The target is the HicB-like antitoxin of toxin-antitoxin system domain-containing protein from Burkholderia ambifaria.

Target sequence: MSTIMEFPIAIHKDDGSVYGVTVPDIPGVHSWGETIEDAIKNTGVAIASHVKTLIDLGEDAGFTCSTIEELAGKPDYAGAVWALVKVDIPVSRMTGNLKS

Starting binder sequence: SEIEELIEQLIELVKSNKNISKKERINFISVIDILKKMINKGKKYPKHFIKIFEKILKKLKKL

Modelled complex:
Amino acid sequence: MSTIMEFPIAIHKDDGSVYGVTVPDIPGVHSWGETIEDAIKNTGVAIASHVKTLIDLGEDAGFTCSTIEELAGKPDYAGAVWALVKVDIPVSRMTGNLKS
Amino acid sequence: SEIEELIEQLIELVKSNKNISKKERINFISVIDILKKMINKGKKYPKHFIKIFEKILKKLKKL
């Protein structure tokens, strides 16, 4: 059983660099892409893969989904472009609380 | 190369560190692995990714 969750992602780019992605609500997940579209797609794959890894290793894979407004003011994410990524997450491992 | 050796040493340190949880270890190895893959493909990463790497090093050194 699974549900679709929406995770905010922070995208950073310097001149000449790839687009680098951080997923604030899921520690350990980062991704990158040569375009914003690739970075978003790759991040969705990375989230799914990391969640599966945590489950396979017997770790808690519950997460909260923050809003972009909650995150965008934080200095850690200064200069980010924000997107939302929809990911299909197994319900039995969703132990985190949704944040308002 | 010298960078690849440093990355492998860092992975080894993460795996052997007694002061981090199993979940933290999994998360740190995942972050290091994505940086390694990016470097191996010759990609220039944004400066923000360097901060991520520095946070892992600080945690492992307990400095």

Every structure and every effect on binding described here comes from computation, not from experiment.

The first step mutates the binder's Ser30 to Gln and Lys44 to Tyr, and predicted binding is greatly reduced. In the starting design, Ser30 on helix 2 hydrogen bonds to the backbone of target Gly28. Lys44, in the loop after that helix, hydrogen bonds to the backbones of target Asp15 and Val18 and lies along Gly16 and Ser17. The variant cannot be placed reliably on the target, and the loss cannot be divided between the mutations. The starting design remains the template, the best design so far, on which each step builds.

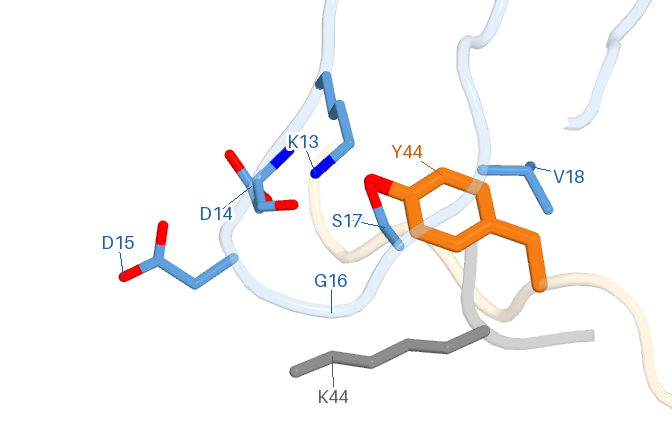
Lys44 to Tyr, overlaid on the template's pose beside target residues Lys13 to Val18, with the old side chain gray, the new one orange and the target blue. These views use one predicted model apiece and draw its polar contacts as dashes; the text counts only contacts that most of the models share.

Changing only Lys44 to Met is predicted to impair binding severely, again leaving no dependable model of the complex. Methionine is long and flexible like lysine but lacks its charged amino group. This suggests that the polar tip matters beside the target loop carrying Asp14 and Asp15.

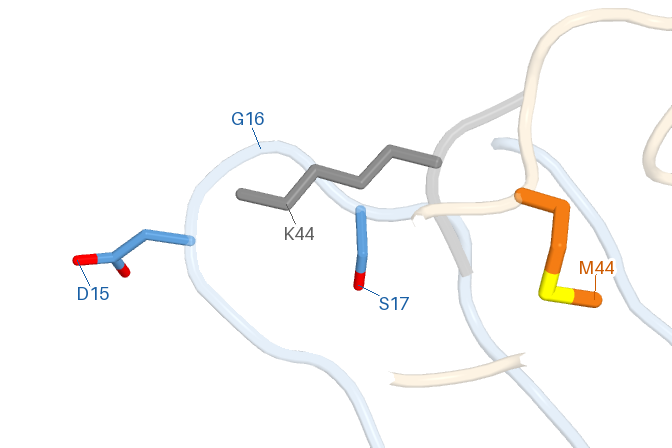
Lys44 to Met, overlaid on the template's pose near target Asp15, Gly16 and Ser17.

With Pro46 to Thr, predicted affinity decreases. The proline, in the same binder loop, nestles against target His12, Lys13, Ser17 and Gly20, whereas threonine reaches only Lys13. Nearby, binder His48 gains a hydrogen bond to target Thr22 and binder Phe49 meets target His30, but these do not compensate. The ring probably both fills this spot and stiffens the loop.

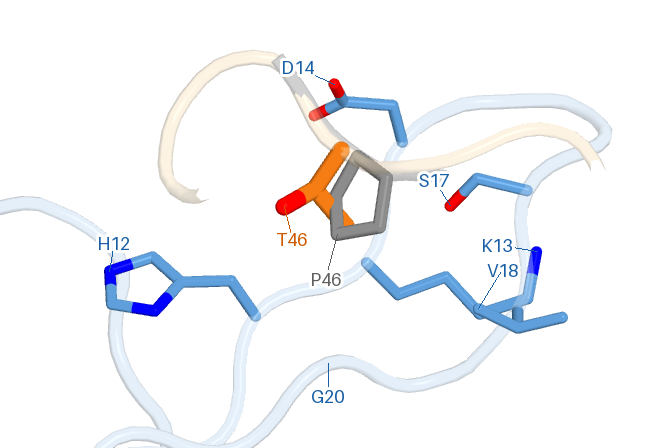
Pro46 to Thr among target His12, Lys13, Asp14, Ser17, Val18 and Gly20.

Lys44 to Glu makes the design less likely to bind, by the model. Glutamate keeps the main-chain hydrogen bond with target Val18 and still touches Ser17, but loses the bond to Asp15 and the contact with Gly16. A carboxylate cannot donate a hydrogen bond as lysine does. Yet reversing the charge costs less than methionine does, so charge alone is not the explanation; a polar residue may simply suit this site better.

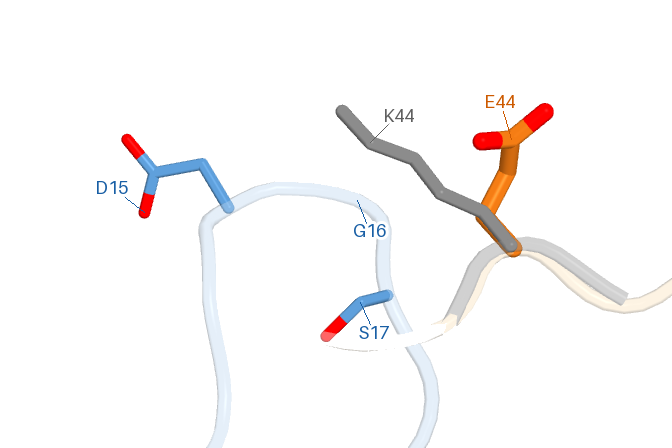
Lys44 to Glu beside target Asp15, Gly16 and Ser17.

The next step combines Asn27 to Tyr with Ile34 to Val on helix 2, and the predicted effect is negative. Tyrosine still rests against target Pro27 and Gly28 but gives up asparagine's hydrogen bond to target His50. Valine keeps the contact with target His30, and binder Ile26 newly touches target Thr53. The missing hydrogen bond is a plausible cause, though this pair does not isolate it.

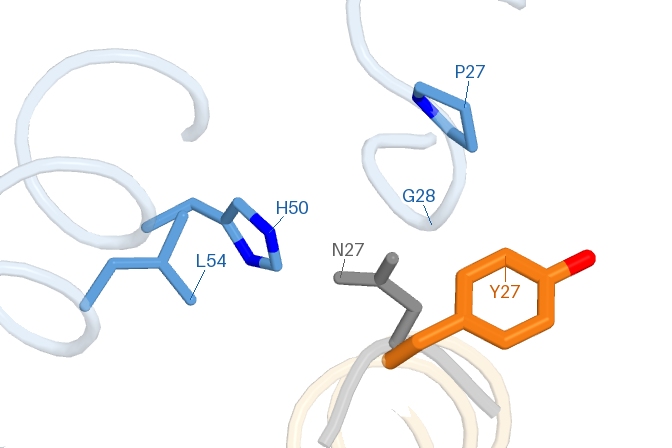
Asn27 to Tyr near target Pro27, Gly28, His50 and Leu54.

After Met38 to Leu and Ile39 to Leu, predicted binding is essentially unchanged. On helix 2, Leu38 leans on target Trp32 as methionine does, while position 39 makes no lasting contact with either residue. The tryptophan appears to accept either hydrophobic partner. With no gain, the template stays as it is.

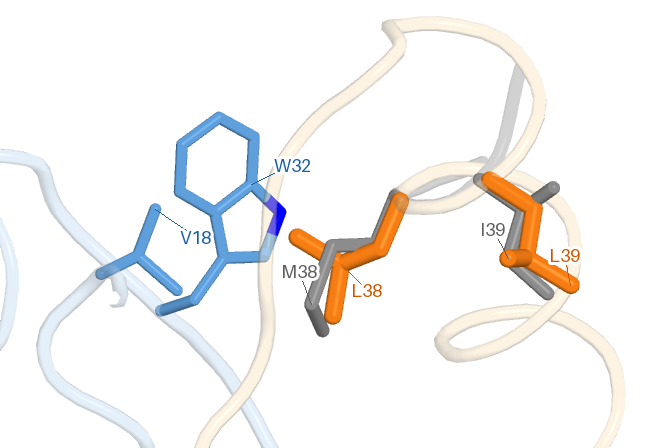
Met38 to Leu and Ile39 to Leu, with target Val18 and Trp32.

Mutating Lys47 to Arg and Phe49 to Arg on helix 3 sharply lowers predicted affinity, and no convincing complex emerges. In the template, Lys47 bonds to target Asp14 through its own backbone, which arginine could also do. Phe49 lies over Gly20 and Val21 of a target strand, where glycine leaves room for a flat ring. Putting a charge there is the likelier problem, but neither mutation is tested alone.

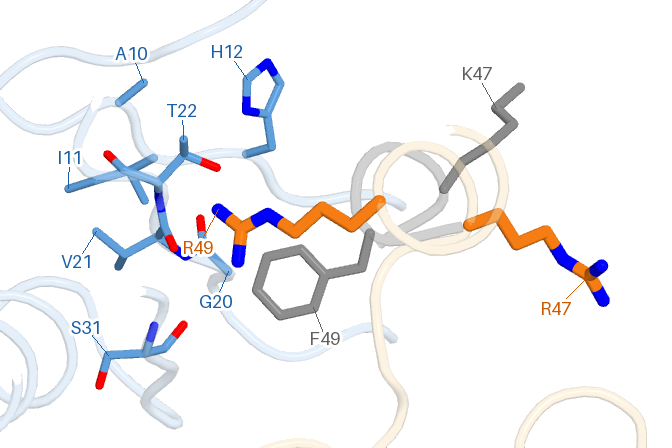
Phe49 to Arg and Lys47 to Arg, overlaid on the template's pose near target Ala10 to His12, Gly20 to Thr22, and Ser31.

Val31 to Thr, on helix 2, is predicted to improve binding. Valine touches target Gly28 and His30; threonine stays against His30 and adds a hydrogen bond to it. Binder Ser30 now lies against target Gly28, while binder Pro46 loses touch with target Ser17. Threonine has nearly the shape of valine, so it probably supplies a polar partner for the histidine with little disturbance. This variant becomes the template.

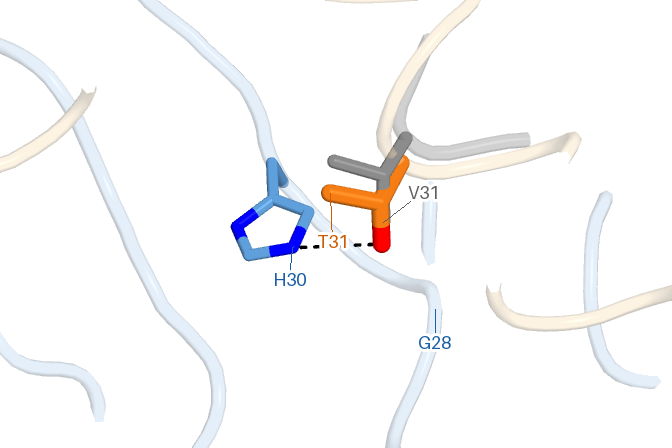
Val31 to Thr beside target Gly28 and His30.

For Pro46 to Ala, the predicted effect is strongly negative. The template's proline meets target His12, Lys13 and Gly20, but with alanine the binder finds no well-defined position. Both replacements tried here remove the ring and its backbone restraint, which supports the idea that the loop depends on proline's shape.

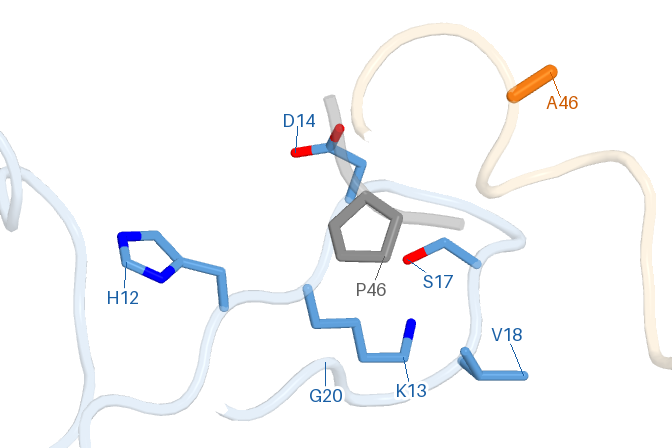
Pro46 to Ala, overlaid on the template's pose near target His12, Lys13, Asp14, Ser17, Val18 and Gly20.

Leu35 to Ile together with Lys37 to Asp leaves predicted affinity about the same. Neither original helix 2 residue holds onto the target, nor does Ile35, but Asp37 forms a hydrogen bond to target Trp32. Contacts also appear between binder Lys22 and target Leu57, binder Ile34 and target Ser31, and binder Lys43 and target Glu34. Added contacts do not guarantee a better prediction, and the pair is not kept.

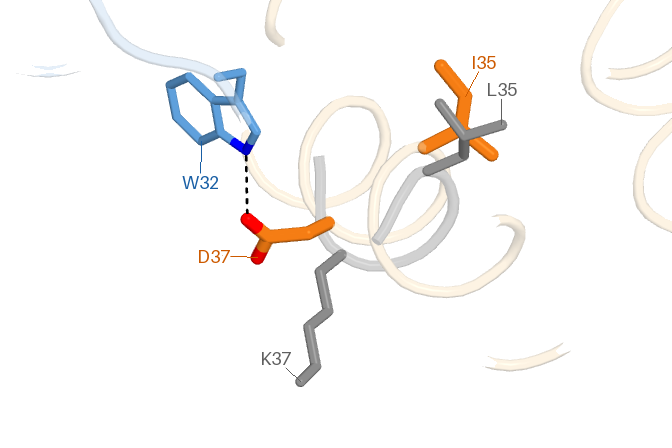
Lys37 to Asp and Leu35 to Ile, with target Trp32.

When Asn27 is mutated to Ser, predicted binding is reduced. Serine touches target Pro27 and hydrogen bonds to its backbone, but no longer reaches Gly28 or His50. Binder Lys23 also loses its packing against target Glu59. As with tyrosine, the His50 bond is gone, suggesting that asparagine's length and amide group both count.

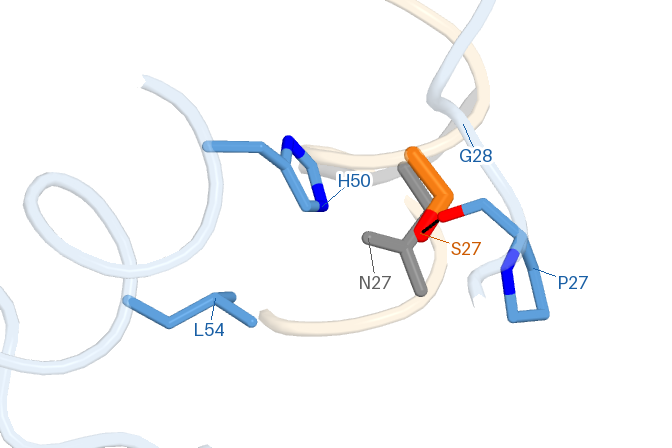
Asn27 to Ser near target Pro27, Gly28, His50 and Leu54.

Leu6 to Ala has a neutral predicted effect. This helix 1 position is off the interface before and after. Elsewhere, binder Ile34 picks up target Ser31 and binder Phe49 loses target Val21, with no net benefit, so the template keeps its leucine.

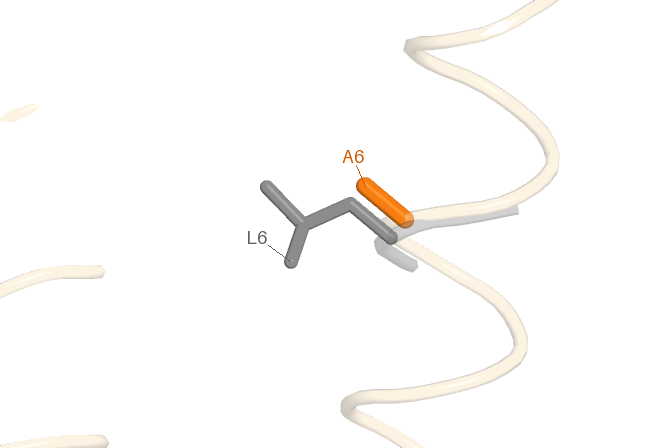
Leu6 to Ala, with no target residue close enough to draw.

With Ile26 to Phe and Lys37 to Asp, predicted affinity increases. On helix 2, Ile26 contacts Leu54 and Leu57 of a target helix; phenylalanine keeps Leu54 and trades Leu57 for His50 and Thr53. Asp37 again hydrogen bonds to target Trp32. Binder Ile34 gains target Ser31, binder Phe49 exchanges target Val21 for His30, and binder Ser30 lets go of target Gly28.

The broad ring may cover the helix surface better than isoleucine. Since Asp37 brings no gain when paired with Ile35, Phe26 is the likelier source of the improvement, but it is never tested alone. Both mutations join Thr31 in the template.

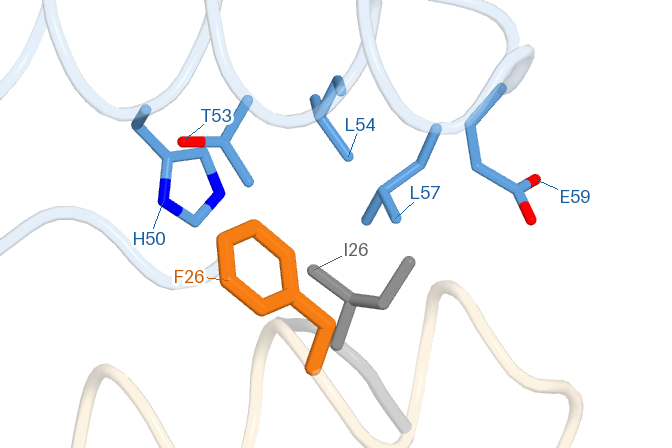
Ile26 to Phe near target His50, Thr53, Leu54, Leu57 and Glu59.

Lys51 to Phe leaves the design about as likely to bind, by the model. Neither side chain at this helix 3 position engages the target, so the aromatic ring has no partner there. The mutation is not carried forward.

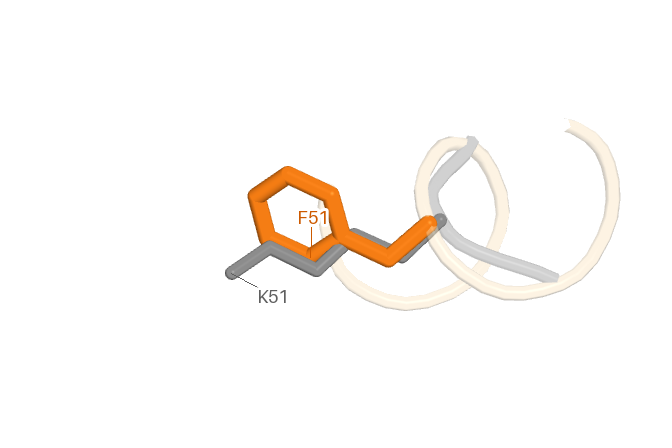
Lys51 to Phe, with no target residue near enough to show.

Asn27 to Leu with Ile34 to Lys is predicted to impair binding greatly. Leucine touches target Pro27, Gly28 and His50, but its side chain cannot hydrogen bond. Lysine keeps target His30 and Ser31 while losing Trp32, and binder Phe49 shifts from target His30 back to Val21. Losing the His50 bond and placing a charge at a hydrophobic contact could each contribute.

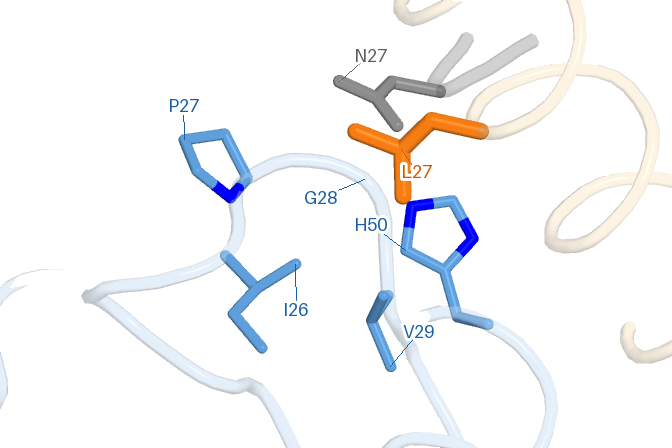
Asn27 to Leu near target Ile26, Pro27, Gly28, Val29 and His50.

Predicted binding falls steeply with Thr31 to Gln and Asp37 to Tyr. The template residues hydrogen bond to target His30 and Trp32, respectively, and the variant yields no trustworthy arrangement of the two proteins. Both replacements are larger, so crowding is possible, particularly at position 31, where compact valine and threonine both fit. The individual effects remain unknown.

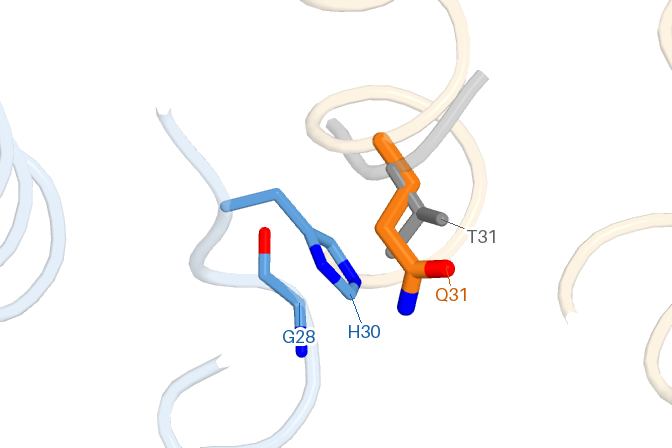
Thr31 to Gln, overlaid on the template's pose beside target Gly28 and His30.

Ile32 to Ala, on helix 2, makes the design far less likely to bind, by the model. Neither residue has a persistent contact with the target, so the contacts do not explain this. Isoleucine may support the binder's own core and hold the binding helix in place.

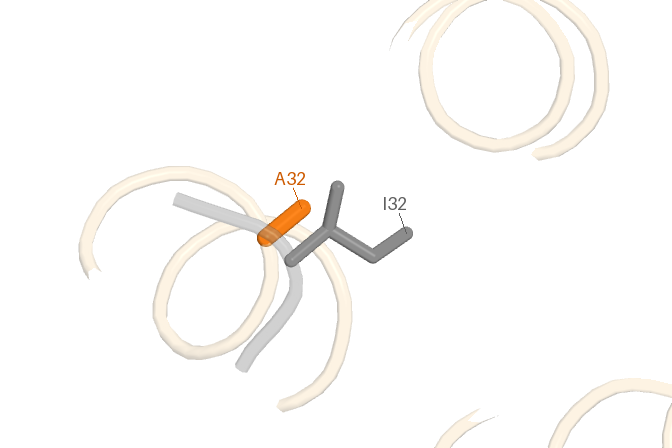
Ile32 to Ala, with no target residue within drawing range.

Lys23 to Arg produces no appreciable change in predicted affinity. Both residues on helix 2 lie against target Leu54 and Glu59 and hydrogen bond to the backbone of Asp60. Arginine adds a salt bridge with Glu59, perhaps worth little because it competes with water. Lysine is retained.

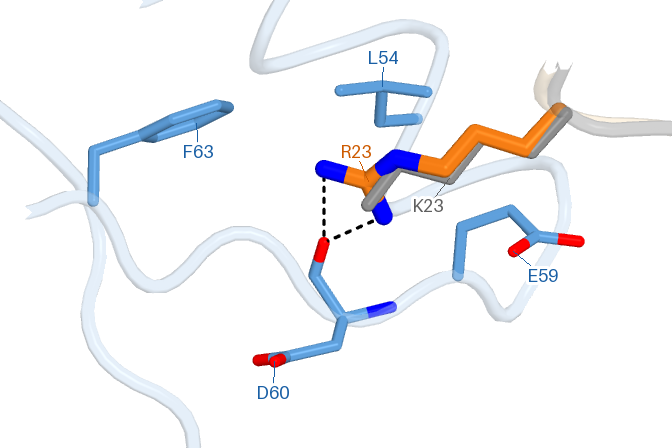
Lys23 to Arg near target Leu54, Glu59, Asp60 and Phe63.

With Ile34 to Val on its own, predicted binding is about unchanged, and the template keeps isoleucine. Valine maintains contact with target His30 and Ser31 but falls short of Trp32. That contact thus seems dispensable, so its loss is unlikely to explain the drop with Leu27 and Lys34. The result also points to Tyr27 as the trouble in the earlier pairing with Val34, although the template has since changed.

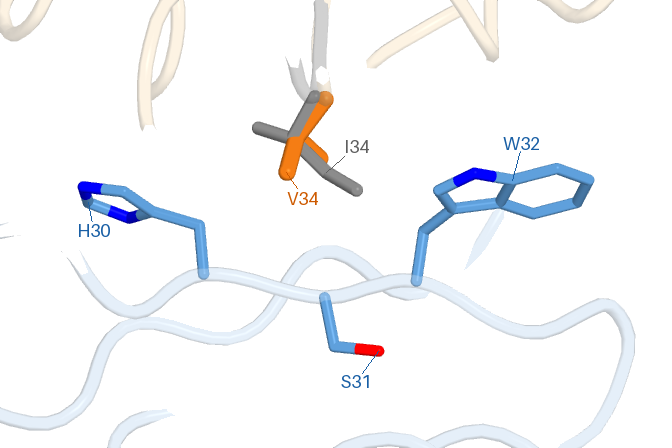
Ile34 to Val beside target His30, Ser31 and Trp32.

The best design overall carries Ile26 to Phe, Val31 to Thr and Lys37 to Asp. It is predicted to bind better than the starting design, and its interface is modelled with confidence.

Final binder sequence: SEIEELIEQLIELVKSNKNISKKERFNFISTIDILKDMINKGKKYPKHFIKIFEKILKKLKKL

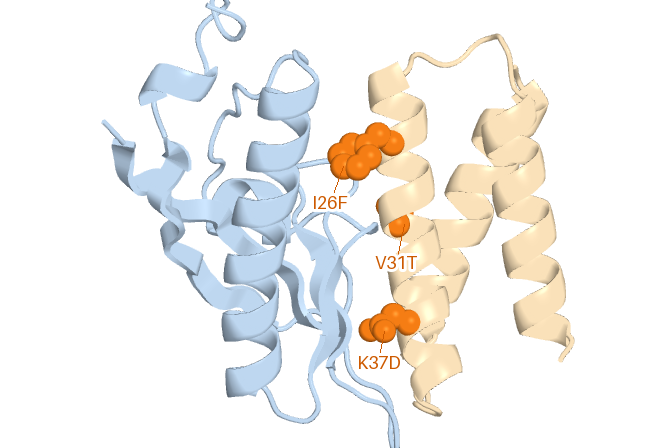
The final complex, with the target pale blue, the binder pale orange and the side chains that differ from the start as orange spheres.

Along binder helix 2, the predictions favor a long basic residue at 23 near target Glu59, an aromatic ring at 26 against the target helix, and asparagine at 27 to bond with target His50. Position 31 does best with a compact hydroxyl-bearing residue facing target His30. Positions 34 and 38 accept modest hydrophobic swaps, and Asp37 can bond to target Trp32, though its separate benefit is unproven.

In the following loop and helix 3, the predictions favor keeping Lys44 beside the target's acidic loop, Pro46 against target His12, Lys13 and Gly20, and probably Phe49 over the target strand. They argue against replacing Asn27, Lys44 or Pro46, or trimming Ile32, even though it lies off the interface. More tentatively, since the evidence comes from paired mutations, they discourage positive charges at 34 and 49 and larger side chains at 31 and 37.